# How a Nanobody Meets a Lysine-Rich Helix on Lipoate–Protein Ligase

The target is a lipoate–protein ligase from the Asgard group, possibly only one domain of it. The site is a helical surface crowded with lysines and arginines, flanked by loops with uncharged polar side chains. A binder needs negative charge to answer the positive charge, but a few target acids sit among the bases, so acid everywhere is not the solution. Long, flexible lysine side chains also need something to lie against.

Everything below, structures and outcomes alike, is computed from predicted models of the interface, not measured.

Target sequence: MKKGEYKIPGGKLVRIEVETKGQKLEAIEITGDFFLHPESSLEQIELQLIGTPLGVKDLERKIKDVLKQFQAQLLGVNPRQLAECIMSTVQGK

Starting nanobody: QVQLVESGGGLVQAGGSLRLSCAASGFTSNNYDAYWYRQAPGKEREWVAAIDDNGSYTRYADSVKGRFTISRDNAKNTVYLQMNSLKPEDTAVYYCNVDYTIPDGDTLDYWGQGTQVTVSA

Predicted starting complex, target first:
């Protein structure tokens, strides 16, 4: 499992653990000191990201979809930044 | 200023159809994702459908898949929800929601006032 830790400029700390199979996300854990409510949205983001093609745009879209489905509030990181953190972790950066 | 105005609601018998419109004004571009939500009496508001800025990506709640279609006309800055095979459980106030994306990836969130849909048995 690959791991990464990122300090968002003007934001919060994000930690990513990922496993990939082919060009798709196989497993993911997202942690950090950002705000997300309802908190159950995080598990849904992790769950719905599984199988997503590895690209910033695809990952960002999926994250936004979950936030809208749960009418969730995310502060300290935005969906694009989170997708970029995931891709950086996949790429070993 | 920015406004979202929903229209097309009304009373319809079960099995019937309605087309909702969401006219967006005050935006200088089509660079926004659009959503429909609904809220039935005594229930929490729920997400119904989504469409991206160019119309190529759509998603639906399981309860409406195959019956509802979201679309948009960017020349008119209008988002549509075609509702077919309506059921009494579709009775709700329907809300248009728009996320306007700014360059840093954050969004500006806008809501309409809603339009009533009532489906009688």
């Amino acid at each position: 499992m690959k791991k990464g830790e990122y300090k968002i400029p003007g934001g919060k700390l994000v930690r990513i653990e990922v496993e990939t199979k082919g060009q798709k996300l196989e497993a993911i854990e997202i942690t950090g000191d950002f705000f997300l409510h309802p908190e159950s949205s995080l598990e849904q983001i992790e769950l719905q990201l599984i199988g997503t093609p590895l690209g910033v745009k695809d990952l960002e879209r999926k994250i936004k979809d979950v936030l809208k489905q749960f009418q969730a509030q995310l502060l300290g990181v935005n969906p694009r930044q989170l997708a970029e953190c995931i891709m950086s972790t996949v790429q070993g950066k | 200023q920015v406004q979202l105005v929903e229209s097309g609601g009304g009373l319809v018998q079960a099995g019937g159809s309605l087309r909702l419109s969401c006219a967006a004004s005050g935006f200088t571009s089509n660079n926004y994702d659009a959503y429909w939500y609904r809220q039935a009496p005594g229930k929490e508001r729920e997400w119904v459908a989504a469409i991206d800025d160019n119309g190529s990506y759509t998603r639906y709640a399981d309860s409406v898949k195959g019956r509802f279609t979201i679309s948009r006309d960017n020349a008119k800055n209008t988002v549509y929800l075609q509702m077919n095979s309506l059921k009494p459980e579709d009775t709700a106030v329907y809300y248009c929601n728009v996320d306007y994306t700014i360059p840093d990836g954050d969004t500006l969130d806008y809501w309409g006032q809603g339009t009533q849909v009532t489906v009688s048995a």

Numbering runs sequentially along each chain, so it differs from the usual antibody schemes.

In the starting nanobody, CDR1 offers D33 to target K64 and lays Y35 on target K68. In CDR2, D52 and Y57 meet target R61, while R59 pairs with target D65. CDR3 brings N97, D99 and D109 to K68, and its tip reaches target N78 and R80. Framework residues Y37, R45 and W47 cover the stretch from K68 to Q71. Each variant below is compared with the baseline, the best design so far.

## The CDR3 tip and the charged edge

The first variant is G105Q. G105 sits at the CDR3 tip, where it makes only slight contact with target N78 and R80. Predicted binding is reduced, and the baseline stays. Q105 has no reliably predicted position, so its contacts cannot be read; a likely problem is the bulk of a long side chain where glycine had none.

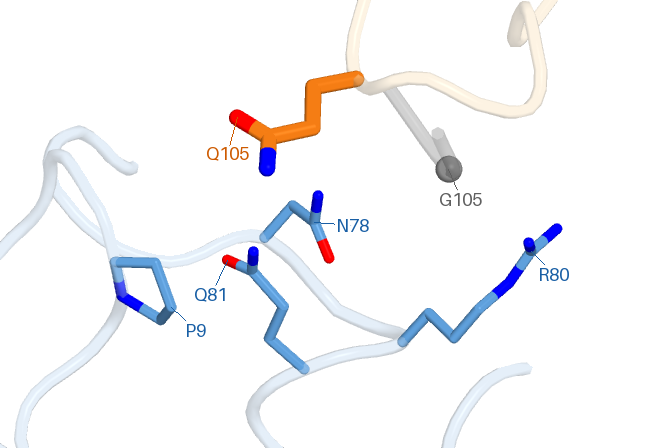
G105Q laid onto the earlier design's pose, with the old side chain gray, the new one orange and target residues P9, N78, R80 and Q81 blue. In every panel, a dashed line is a polar contact in that particular model; the description keeps to bonds found in a majority of the models.

D33S changes CDR1, where D33 forms a salt bridge with target K64. The variant is far inferior by the score, so D33 remains. S33 is not placed with confidence. Serine is polar but uncharged, and the probable cost is the lost attraction to the lysine.

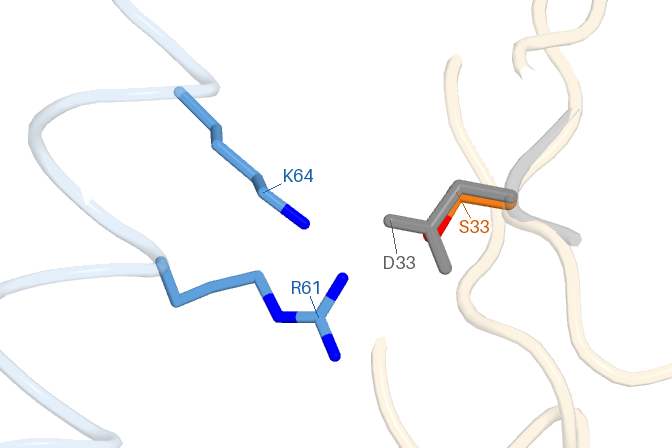
D33S laid onto the earlier design's pose, with target residues R61 and K64.

Y57D moves to CDR2. Y57 rests against target R61 and hydrogen-bonds to target D65. Predicted binding is much weaker with the swap, which is dropped. The model gives no dependable contacts for D57. Aspartate lacks the ring that covered R61 and brings negative charge near D65, which may explain the loss.

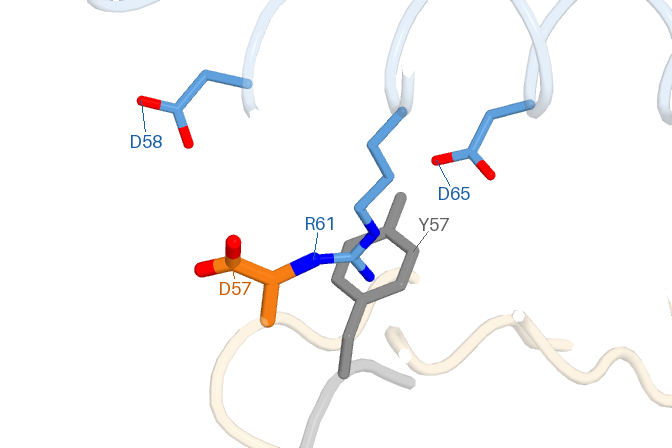
Y57D, with target residues D58, R61 and D65.

## Along the CDR3 loop

I102L exchanges one greasy side chain for another of the same size. I102 has no steady contact with the target. Predicted binding is improved, and L102 joins the baseline. The new side chain only grazes target R80, so the contacts do not explain the gain.

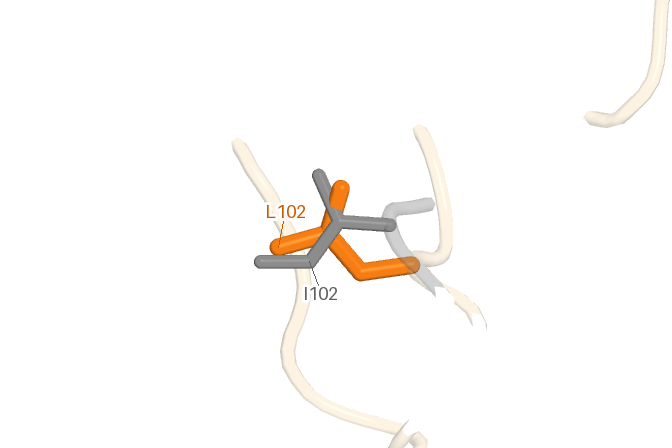
I102L, with no target residue close enough to be drawn.

L102E tests the same position with a charge, replacing a leucine that touches R80 only lightly. By the score it is inferior, and L102 is kept. E102 makes the same slight contact with R80. Losing a nonpolar side chain may matter here, though the contacts do not show how.

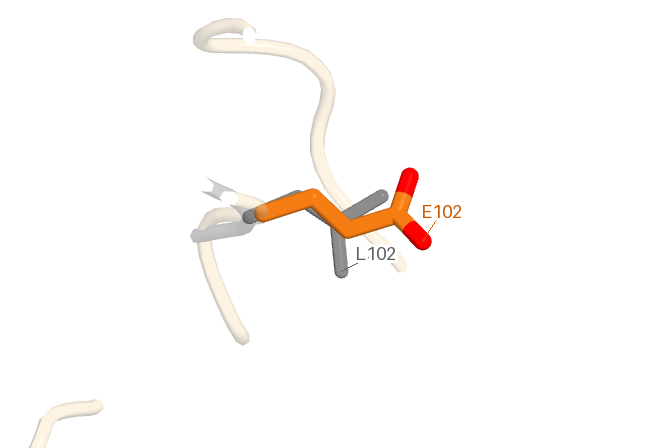
L102E, with no target residue close enough to be drawn.

G105T returns to the tip glycine and its light contact with N78 and R80. Predicted binding is far weaker; G105 stays. The binder shifts in the model, leaving T105 just brushing N78. T101 loses its hydrogen bond to target K64, and the backbones of P103 and D104 lose theirs to R80 and N78. The added side chain probably does not fit the baseline arrangement.

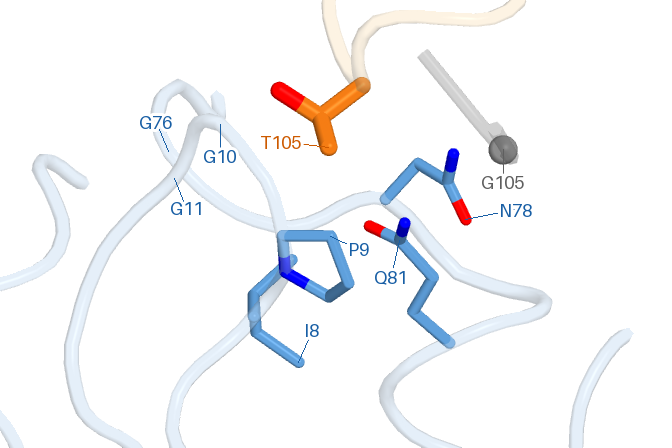
G105T with the old binder laid onto the new pose, and target residues I8, P9, G10, G11, G76, N78 and Q81.

T101E and P103D come together. T101 hydrogen-bonds to target K64, and the backbone of P103 hydrogen-bonds to target R80. Predicted binding is essentially unchanged, so neither swap is carried forward. E101 gains salt bridges with K64 and R80 but also sits near target E60, a like charge; attraction and repulsion may roughly cancel. D103 keeps the backbone hydrogen bond to R80.

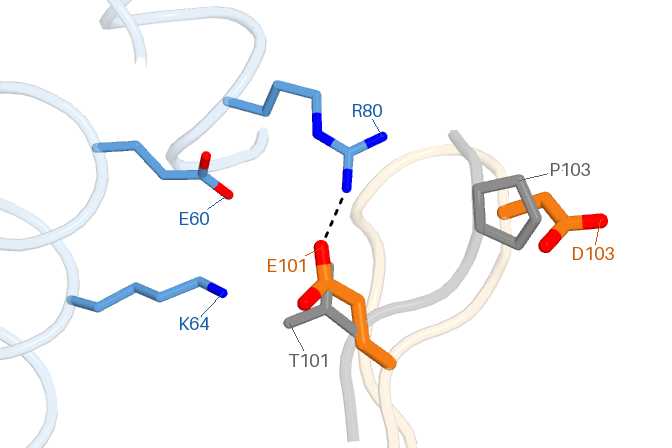
T101E and P103D, with target residues E60, K64 and R80.

## The CDR2 aromatic at position 57

Y57V is paired with D104E. In the baseline, Y57 lies against target R61, while the backbone of D104 hydrogen-bonds to target N78. The pair leaves predicted binding greatly reduced, and both original residues stay. Neither new side chain has a trustworthy position. Valine gives up the aromatic ring, a plausible cost, but the pair cannot show how much each swap contributes.

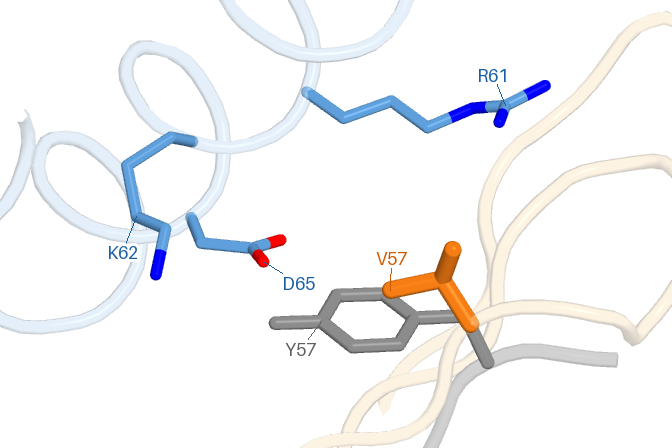
Y57V, with target residues R61, K62 and D65.

Y57F keeps the ring that covers R61 and removes only the hydroxyl. It is far inferior by the score, and the tyrosine is retained. F57 has no confident placement, so its contacts are unknown. The lost polarity is the likely cause, since size and ring are nearly the same.

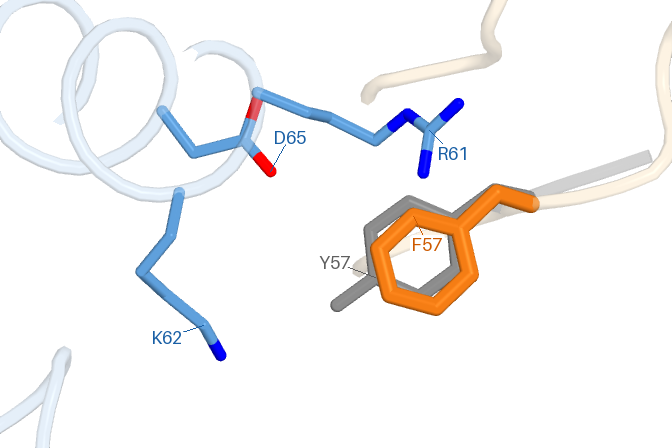
Y57F, with target residues R61, K62 and D65.

Y57H also replaces the tyrosine lying on R61, this time with a smaller ring that carries polar nitrogens. Predicted binding holds level, and the baseline is not altered. H57 still packs against R61. Nearby, R59 now leans on R61 too, despite their like charges. Histidine may be tolerated because it is both aromatic and polar.

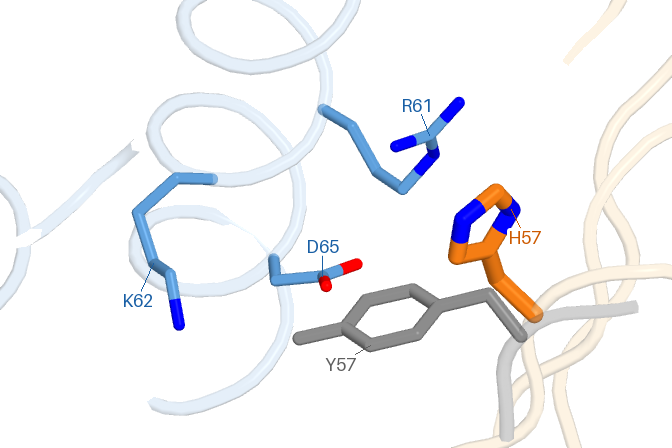
Y57H, with target residues R61, K62 and D65.

## Around K68 and D65

Y35I and P103L are made together. Y35 lies along target K68, and the P103 backbone hydrogen-bonds to R80. The result is a large drop in predicted binding, so both are rejected. Neither replacement is placed reliably. Isoleucine is nonpolar but has no aromatic face for the lysine, a possible part of the loss; the separate effect of P103L is unknown.

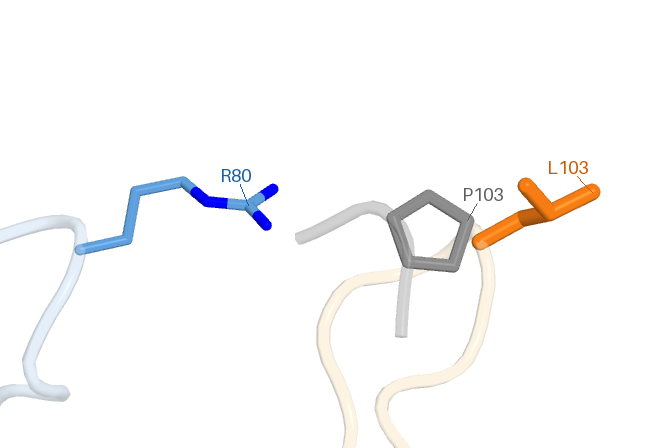
P103L laid onto the earlier design's pose, with target residue R80.

R59E arrives with G105D. R59 packs against target D65 and forms a salt bridge with it; G105 only skims N78 and R80. Predicted binding is much weaker, and the baseline stands. No firm contacts can be assigned to either new residue. E59 would set an acid facing an acid, which probably hurts, although G105D may share the blame.

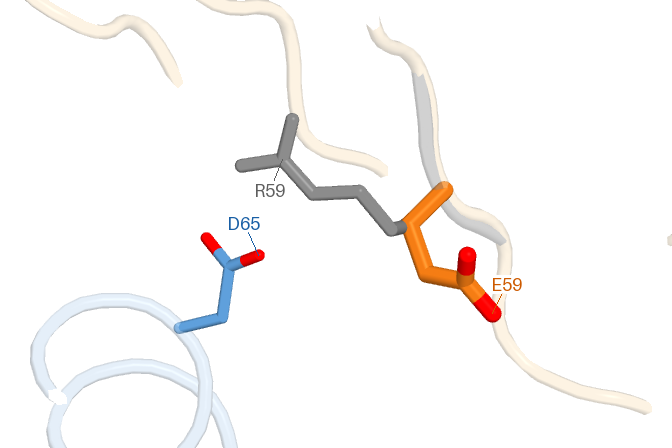
R59E laid onto the earlier design's pose, with target residue D65.

R59Y tests the arginine alone, again starting from its packing and salt bridge with D65. The variant is far inferior by the score, and R59 survives. Y59 cannot be placed with confidence. Tyrosine offers size and polarity but no positive charge, so the missing charge is the likely reason.

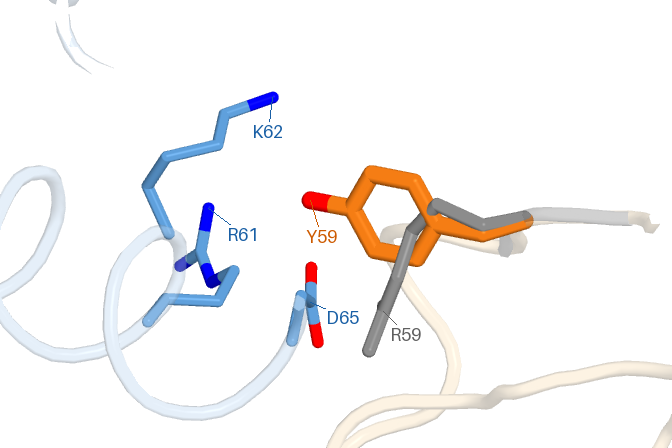
R59Y laid onto the earlier design's pose, with target residues R61, K62 and D65.

G105P and D109Q alter the tip and the far end of CDR3. G105 barely meets N78 and R80, whereas D109 forms a salt bridge with target K68. Predicted binding falls sharply, and neither swap is adopted. The model settles on no clear position for P105 or Q109. Proline is more rigid than glycine, and glutamine lacks aspartate's charge; either could contribute.

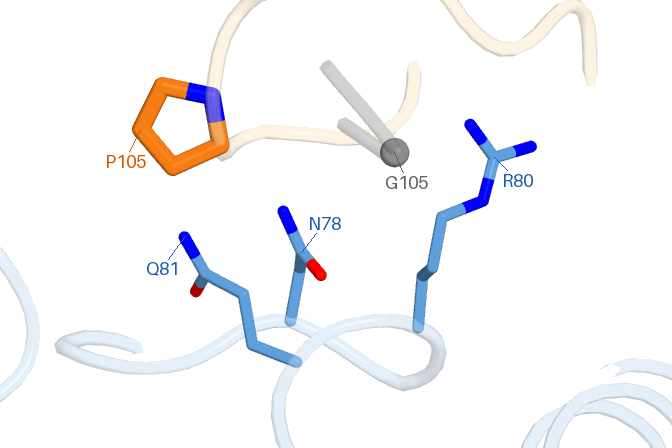
G105P laid onto the earlier design's pose, with target residues N78, R80 and Q81.

N97E replaces an asparagine that hydrogen-bonds to K68. Predicted binding is greatly reduced, so N97 stays. E97 has no dependable placement. Charge alone would favor glutamate beside a lysine, so the contacts leave this loss unexplained.

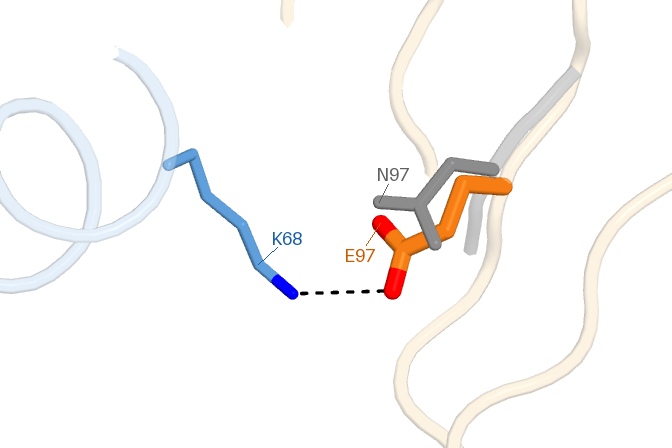
N97E, with target residue K68.

## The tip again, and both ends of the binding surface

D104H and G105W change neighbors at the tip: the D104 backbone hydrogen-bonds to N78, and G105 makes slight contact with N78 and R80. Predicted binding is far weaker, and the baseline keeps both residues. Neither replacement settles into a confident position. Tryptophan's bulk is a likely burden, but D104H could also contribute.

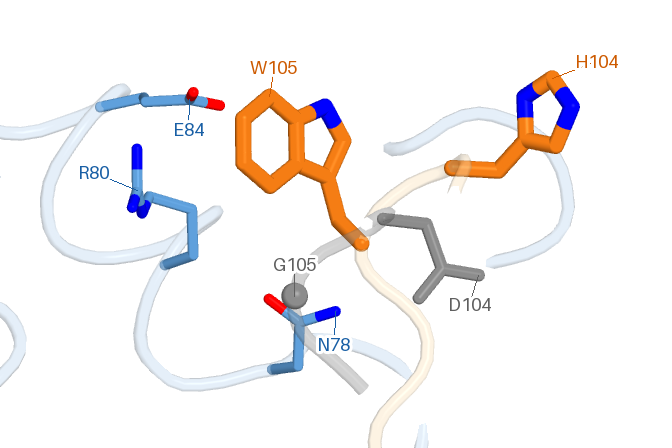
D104H and G105W, with target residues N78, R80 and E84.

R59Y is now joined by G105N. Once more R59 starts with packing and a salt bridge to D65, and G105 with its faint touch on N78 and R80. The pair is far inferior by the score and goes no further. Contacts for Y59 and N105 remain unresolved. Loss of the positive charge probably matters here too, as it did when R59Y stood alone.

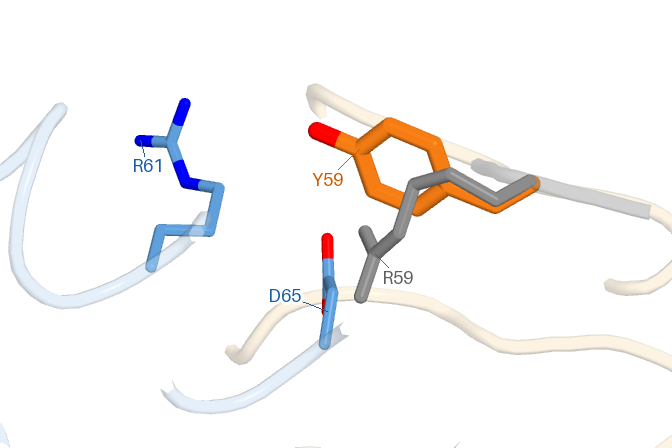
R59Y laid onto the earlier design's pose, with target residues R61 and D65.

P103D and D109S are combined. The P103 backbone hydrogen-bonds to R80, and D109 forms a salt bridge with K68. Predicted binding is improved, and both swaps enter the baseline. D103 preserves the backbone hydrogen bond, while S109 only lightly touches K68. Elsewhere, D33 gains a salt bridge with R61 as D52 loses its own. The pair cannot reveal which swap helps, and the contacts offer no clear net gain.

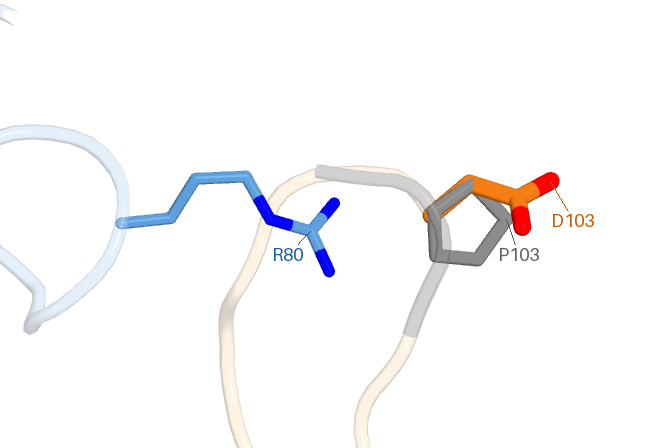
P103D, with target residue R80.

Y35K replaces the CDR1 tyrosine resting on K68. Predicted binding is much weaker, and Y35 remains. K35 has no reliable position. A positive charge near K68, in place of an aromatic ring, would be expected to repel.

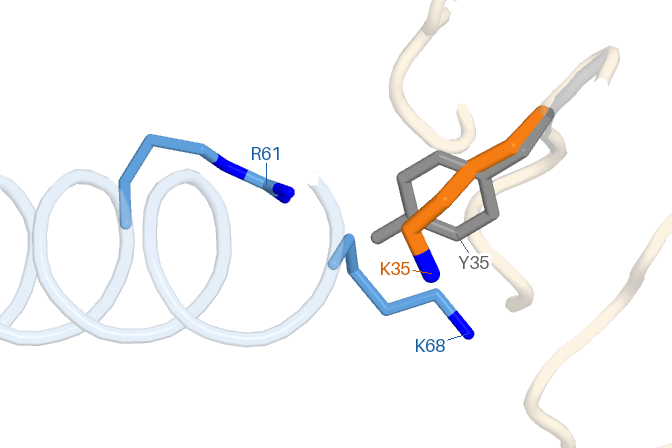
Y35K laid onto the earlier design's pose, with target residues R61 and K68.

## The complete interface

The best design carries I102L, P103D and D109S, and its predicted binding is far stronger than that of the starting nanobody.

Final nanobody: QVQLVESGGGLVQAGGSLRLSCAASGFTSNNYDAYWYRQAPGKEREWVAAIDDNGSYTRYADSVKGRFTISRDNAKNTVYLQMNSLKPEDTAVYYCNVDYTLDDGDTLSYWGQGTQVTVSA

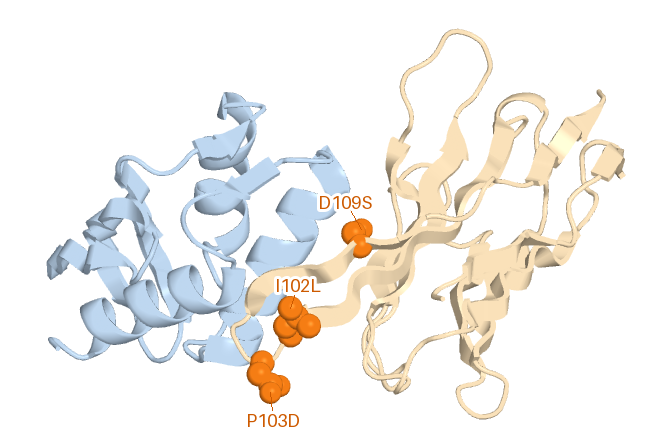
The whole final complex, with the target pale blue, the binder pale orange and the side chains that differ from the start shown as orange spheres.

## What this target wants from a binder

The predictions favor matching each charge locally. K68 is the center: Y35 and Y37 pack on it, N97 hydrogen-bonds to it, and D99 supplies a salt bridge. Keep the aromatic at 35 and avoid a lysine there. Keep N97 as well, since even an acid is predicted to fail at that position.

Toward R61 and K64, an acid at 33 is favored over a neutral serine. Position 57 appears to need a ring with polar character: tyrosine or histidine, not phenylalanine or aspartate. Position 59 needs positive charge for D65.

At the CDR3 tip, keep glycine at 105. Glutamine and threonine are each predicted to hurt on their own, while the other replacements were tested only alongside second swaps. A leucine at 102 is favored over isoleucine or glutamate. Aspartate at 103 is compatible with the backbone hydrogen bond to R80, but its own benefit is unproven.

Not every salt bridge is essential: D109 can give way to serine when P103D is present. The broader lesson is to place acids beside the bases, reserve a positive charge for D65, and leave the tight tip free of added bulk.